Designing a minibinder against a CENP-V/GFA domain-containing protein

The target is a CENP-V/GFA domain-containing protein from leotiomyceta.

Target sequence: MSSGHCLCGGVKVEVSGDPVAVVLRYCLDCRKTSGSTHGLNWVVPGDLVQLEGPSKTFTKLSKAGNPVTNTFCPTCGTTVFRDGPAAPGIKFVKAGIFDGPELLATIKPQGEIFVSRRPVWMSPIEGASQKKEMME

Starting binder sequence: SAAEEELLRFMRADAEKNGGKPDPKAVYRELFRIYRKFPLTPPEGFDLVVLIFQFFEQSMAELAARAQ

Predicted complex (target, then binder):
């Protein structure tokens, strides 16, 4: 059981199981939703994800025409997860919303995707899968 | 790999039972079973998740083409 919340605490997310994967994604959309060089995502079966509080959504079409819906706190702006029909039954939970130190100590990313956009001053995570691009 | 073949076999059979659309819950349950069965390195485990997404993408495209 992993619990996280937005910056102001008004939006809360609980994950009642293990992610199927933990991944860094370097695409431009992930940069914008994370405010960083990449997003750190837990790939979670959606029925394990519980959302509470006054959230809002923003939907953007991917290049392939598939809607990608971001869920966020309208008060503080924190994005908590995204989903869409291109990855059915999955929510990509922003792992930075979790406070628990054991999360950071026990679950290392198994993969990096869209690595063609990784900044040249960042090194690949040792032992992680490296994918140039992956559409969702 | 043996893990990839086992996962593909399951997804194809599951999709066939469900009119060409695999059940995501069943697929992710099978993924965890495979993780326990095979001594996979982290990148090998991640590649199975990629395989799942590629399979769903292909299945959805085929269903959409039939609906047009």

All structures and binding effects described here are computed predictions, and none has been measured.

Problem: The starting binder is the first template. What happens when its Tyr35, in helix 2, changes to Asp?

Solution: Predicted affinity holds about level, and the template stays. Tyr35 hydrogen bonds to the backbone of target Val20, while Asp finds no lasting partner, which suggests that this bond contributes little.

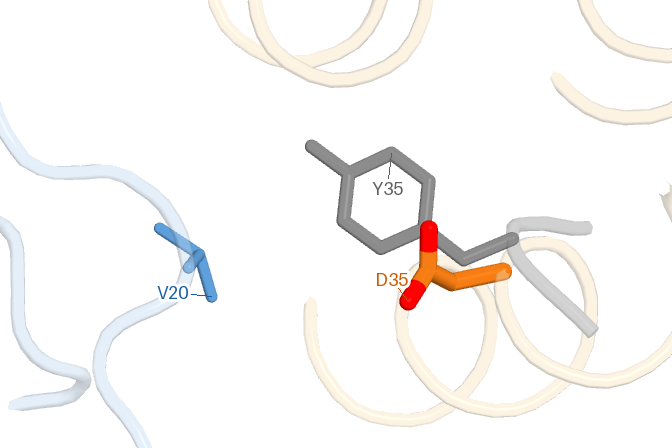
Tyr35 to Asp beside target Val20, with the old side chain gray, the new one orange and target residues blue. Only one of the repeated predictions is pictured each time, with dashes for its possible hydrogen bonds; the text follows the consensus of the predictions, so the two can differ.

Problem: How do Lys25 to Asn and Tyr28 to Gln, both in helix 2, fare together?

Solution: Predicted affinity falls sharply. In the template, Lys25 forms a salt bridge with target Asp47, and Tyr28 lies against target Pro45 and Ile90 while hydrogen bonding to the backbone of Pro88. The mutant cannot be placed reliably, and either change could be responsible.

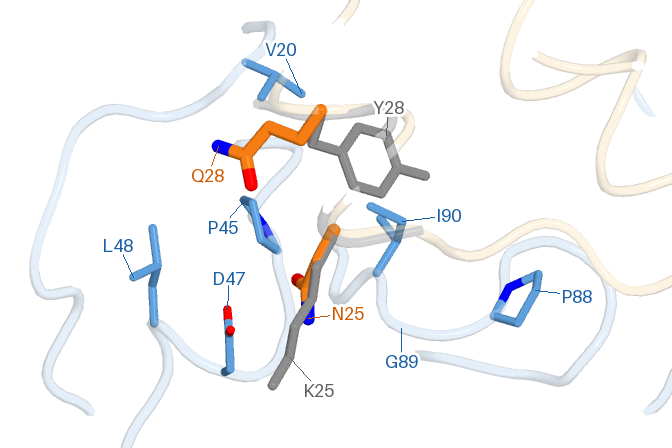
Tyr28 to Gln and Lys25 to Asn, with target Pro45, Asp47, Pro88 and Ile90.

Problem: What does Pro24 to Leu, also in helix 2, do?

Solution: The mutant is expected to be a weaker binder. Pro24 rests on target Pro88 and Gly89. Its compact ring may fit this loop better than branched Leu, but the mutant's placement is too uncertain to show why.

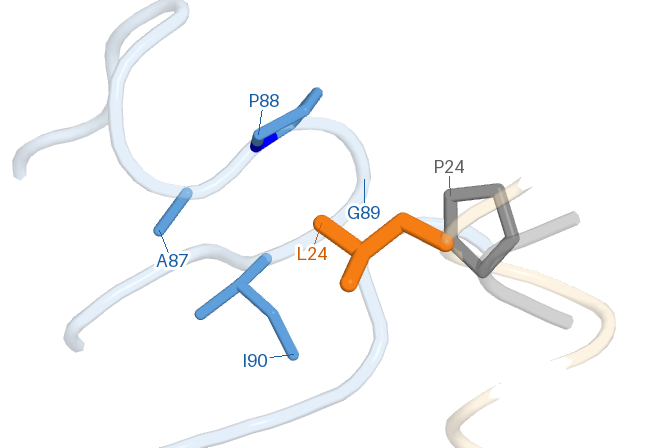
Pro24 to Leu near target Pro88 and Gly89.

Problem: What is the effect of Tyr28 to Phe?

Solution: The predicted effect is negative. Lacking the hydroxyl, the ring loses its hydrogen bond to target Pro88. It keeps target Ile90 but trades Pro45 for Val20, while binder Val49 picks up target Ala21. A polar group on the ring may help position it.

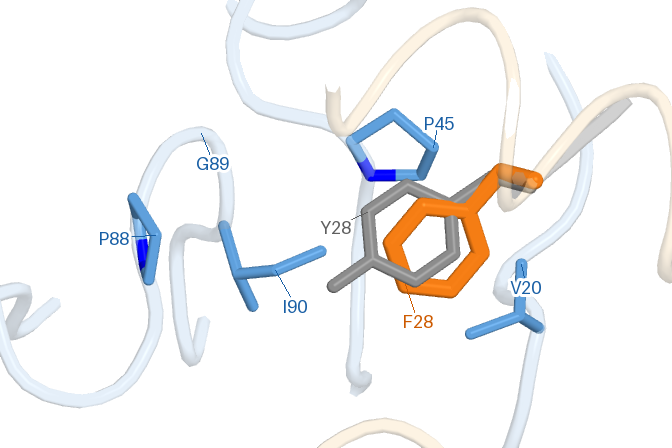
Tyr28 to Phe among target Val20, Pro45, Pro88 and Ile90.

Problem: What about Tyr35 to Ile together with Asp47 to Trp in helix 3?

Solution: This pair is predicted to destabilize the complex, and no dependable binding arrangement emerges. Binder Asp47 has a hydrogen bond to target Ser129 and a salt bridge to Lys131. Neutral Trp cannot supply that charge, though its effect cannot be separated from replacing Tyr35 beside target Val20.

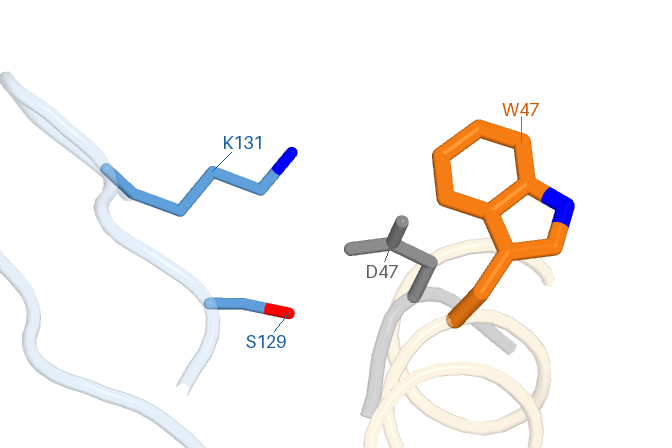
Binder Asp47 to Trp, with target Ser129 and Lys131.

Problem: How does Lys21 to Phe, in a binder loop, fare?

Solution: Predicted affinity rises greatly, and this mutant becomes the template. Lys has no consistent target contact, whereas Phe settles against target Pro88. Aromatic rings pair well with proline, which may explain the gain. Binder Met60 also reaches target Ala86.

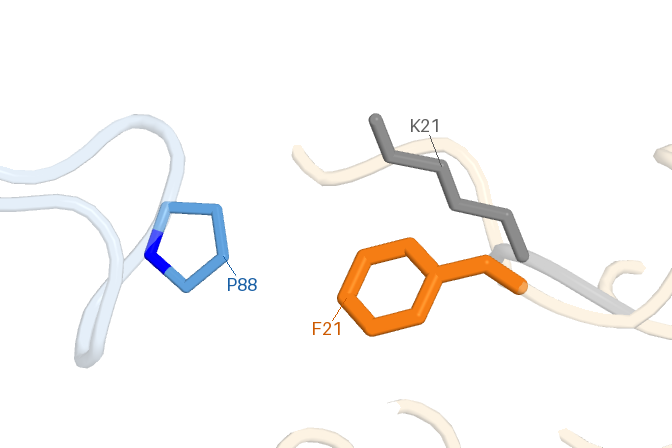
Lys21 to Phe beside target Pro88.

Problem: What follows from Phe32 to Tyr in helix 2?

Solution: The mutant is expected to be a stronger binder and is carried forward. Phe touches target Asp18, Pro19 and Val20. Tyr hydrogen bonds to the Asp18 backbone and lies against target Val20, Pro45 and Leu48. These contacts apparently outweigh the loss of binder Lys25's salt bridge and Tyr28's links to target Pro88 and Gly89.

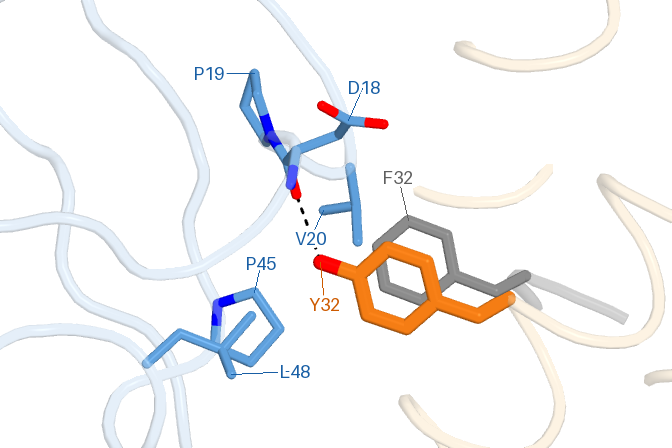
Phe32 to Tyr among target Asp18, Val20, Pro45 and Leu48.

Problem: What if Tyr28 to Met accompanies Met60 to Phe in helix 3?

Solution: Predicted affinity decreases steeply. Phe60 keeps target Ala86 and adds Asn66 and Pro85, and helix 3 gains other contacts. However, Met28 loses target Pro45, binder Leu31 and Tyr32 leave target Val20, and Tyr32's hydrogen bond disappears. The helix 2 losses seem to dominate, although neither change is tested alone.

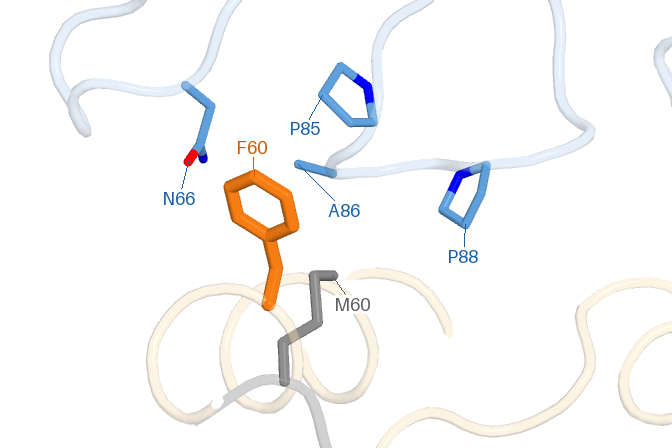
Met60 to Phe near target Asn66, Pro85 and Ala86.

Problem: How does the binder respond to Tyr32 to Val plus Pro42 to Asp in helix 3?

Solution: The predicted effect is strongly negative, with no trustworthy placement on the target. Val lacks the reach and hydroxyl that connect Tyr32 to target Asp18, and Asp puts a charge where Pro42 meets target Gln110. Either could contribute.

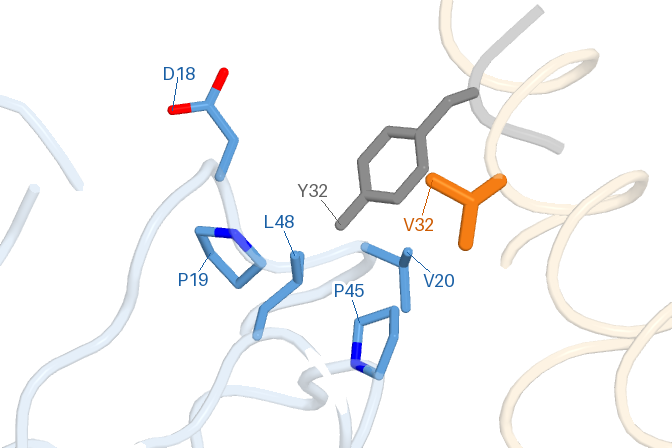
Tyr32 to Val, overlaid on the template's pose, with target Asp18, Val20, Pro45 and Leu48.

Problem: What comes of Tyr28 to His with Val49 to Ile in helix 3?

Solution: Predicted affinity falls a long way. His offers a smaller, more polar ring to target Pro45 and Ile90, while Ile adds bulk where Val49 touches target Val20. Both are possible causes, but the mutant's position is unresolved.

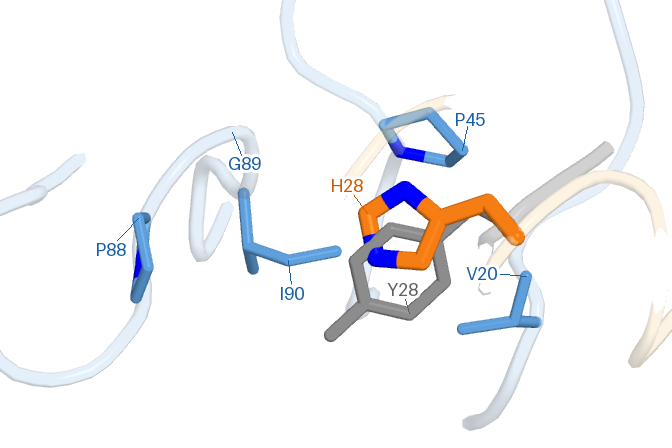
Tyr28 to His, with target Val20, Pro45, Pro88 and Ile90.

Problem: What happens with Phe21 to Ile and, in helix 3, Pro43 to Ala?

Solution: Predicted affinity increases, and both changes enter the template. Pro43 only grazes target Gln110, Gly127 and Ser129, whereas Ala sits against Ser129. Binder Tyr28 gains target Val20, but Ile21 gives up target Pro88 and binder Phe46 loses target Lys131. These mixed contacts do not clearly explain the gain or single out either change.

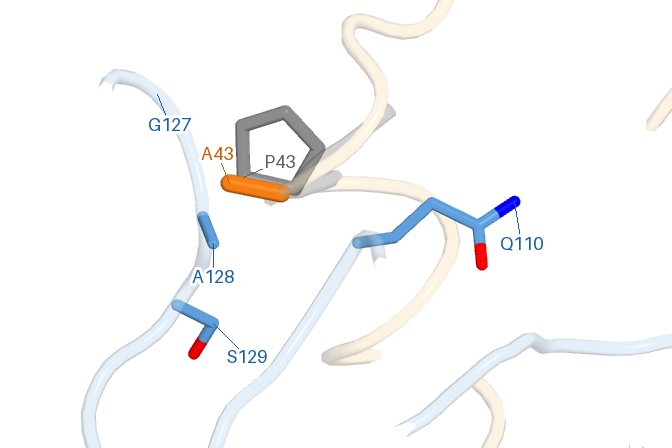
Pro43 to Ala near target Gln110, Gly127 and Ser129.

Problem: How do Tyr28 to Trp and Tyr35 to Phe compare with the template?

Solution: The predicted effect is roughly neutral, so neither is kept. Trp28 retains target Val20, Pro45 and Ile90, adds Gly89 and hydrogen bonds to the Pro88 backbone. Phe35 still touches target Val20 but loses its hydrogen bond. Both rings may be adequate substitutes, or their effects may cancel.

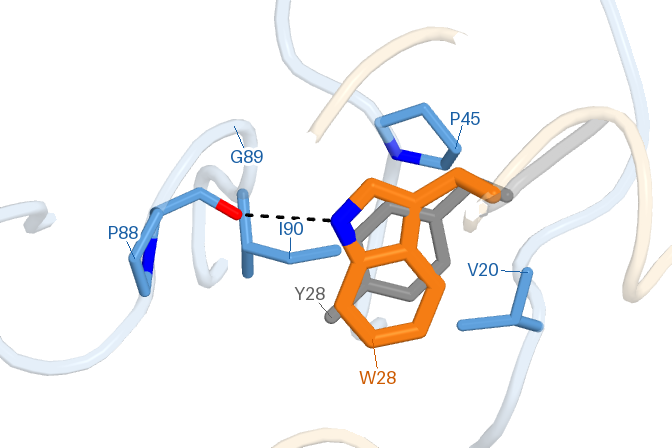
Tyr28 to Trp among target Val20, Pro45, Pro88, Gly89 and Ile90.

Problem: What does Tyr28 to Ser do by itself?

Solution: It is predicted to destabilize the complex severely. Ser keeps target Pro45 but loses Val20 and Ile90, and binder Tyr32 parts from target Leu48. A small polar side chain probably cannot cover this hydrophobic patch.

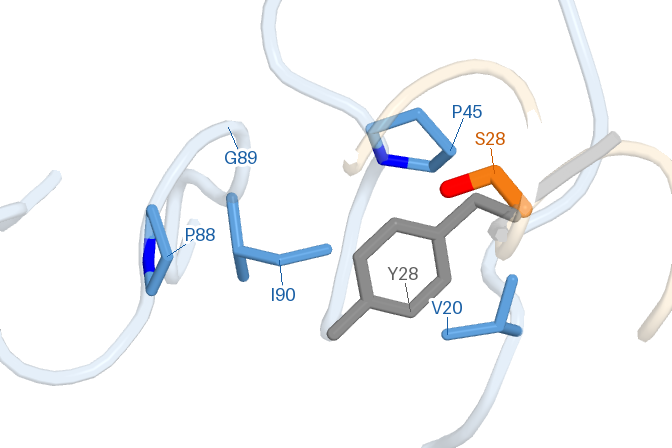
Tyr28 to Ser, with target Val20, Pro45 and Ile90.

Problem: What is the result of Phe46 to Leu in helix 3?

Solution: Predicted affinity hardly moves, and Phe stays. Its ring spans target Ala21, Val23, Gln110, Gly111, Ile113 and Ser129, while Leu meets Val23, Gln110 and Lys131. Binder Ala43 and Asp47 also lose target Ser129. A new hydrogen bond from binder Pro42's backbone to target Gln110 may partly compensate.

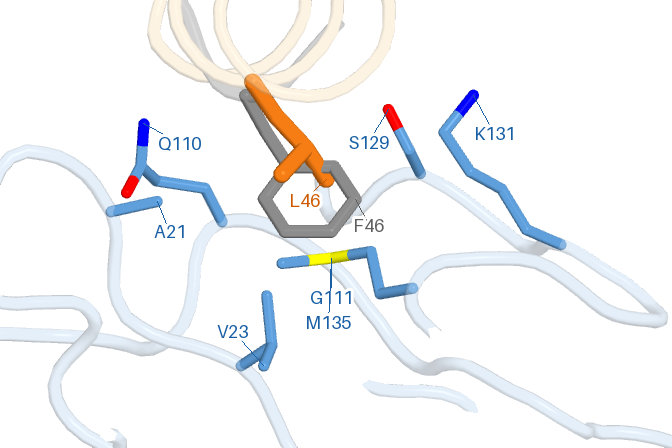
Phe46 to Leu near target Ala21, Val23, Gln110 and Lys131.

Problem: How does Val50 to Glu, in the same helix, fare?

Solution: The mutant is expected to bind about as well and is not adopted. Like Val, Glu touches target Met134, and it adds a salt bridge to Lys131. The cost of pulling charges out of water may offset that gain, as may shifted contacts at binder Ala43 and Phe46.

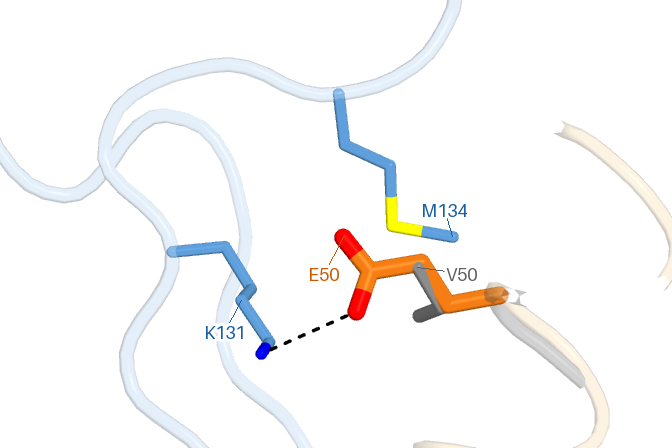
Val50 to Glu beside target Lys131 and Met134.

Problem: What about Pro24 to Trp?

Solution: Predicted affinity is essentially unchanged, and the template stands. Trp keeps the contact with target Pro88 and extends to target Gly89 and Asp47. Size alone therefore seems unlikely to explain the earlier Leu result, although that used a different template.

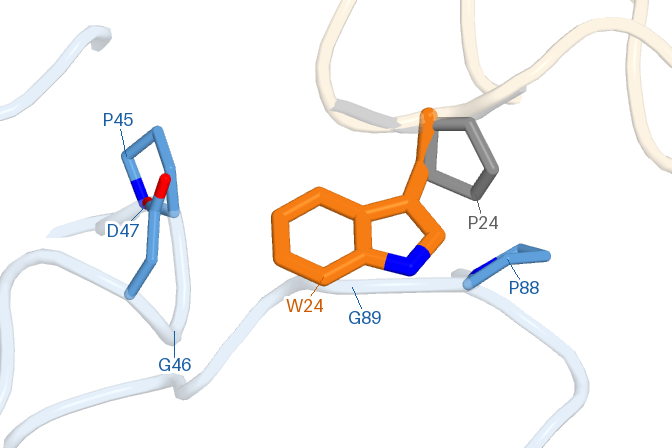
Pro24 to Trp near target Asp47, Pro88 and Gly89.

The best design overall carries Lys21 to Ile, Phe32 to Tyr and Pro43 to Ala, and is expected to be a much stronger binder than the start.

Final sequence: SAAEEELLRFMRADAEKNGGIPDPKAVYRELYRIYRKFPLTPAEGFDLVVLIFQFFEQSMAELAARAQ

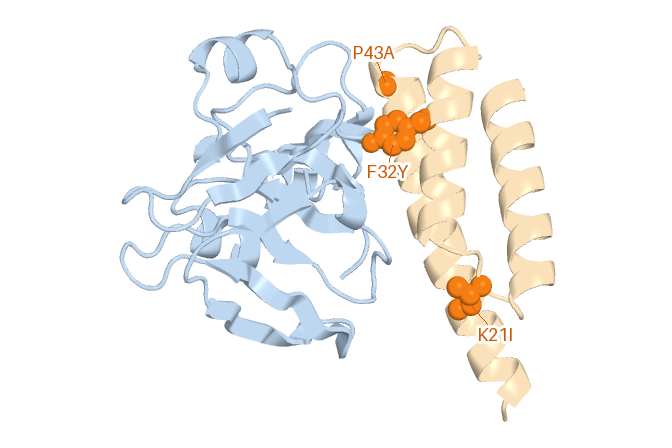
The final complex, with the target pale blue, the binder pale orange and side chains that differ from the start as orange spheres.

The predictions favor a binder whose helix 2 covers target Val20, Pro45, Leu48 and Ile90 with large aromatic side chains. Binder position 28 favors Tyr, with Trp tolerated in a paired change. Position 32 favors Tyr over Phe, probably because it can also bond to the target backbone. Beside target Pro88, binder position 24 accepts Pro or Trp. Position 21 favors Phe over Lys, and Ile there does better still when paired with Ala43.

On helix 3, Phe or Leu suits position 46, and Val or Glu suits position 50. Binder Asp47 pairs with target Lys131, while binder Phe53 covers target Phe92 and Met134 and binder Phe56 meets target Pro88, though none of these is tested alone.

The predictions disfavor Ser or Phe at binder position 28 and Leu at 24. Every pair of changes that shrinks Tyr28 or Tyr32 also fares much worse, even when it adds contacts elsewhere.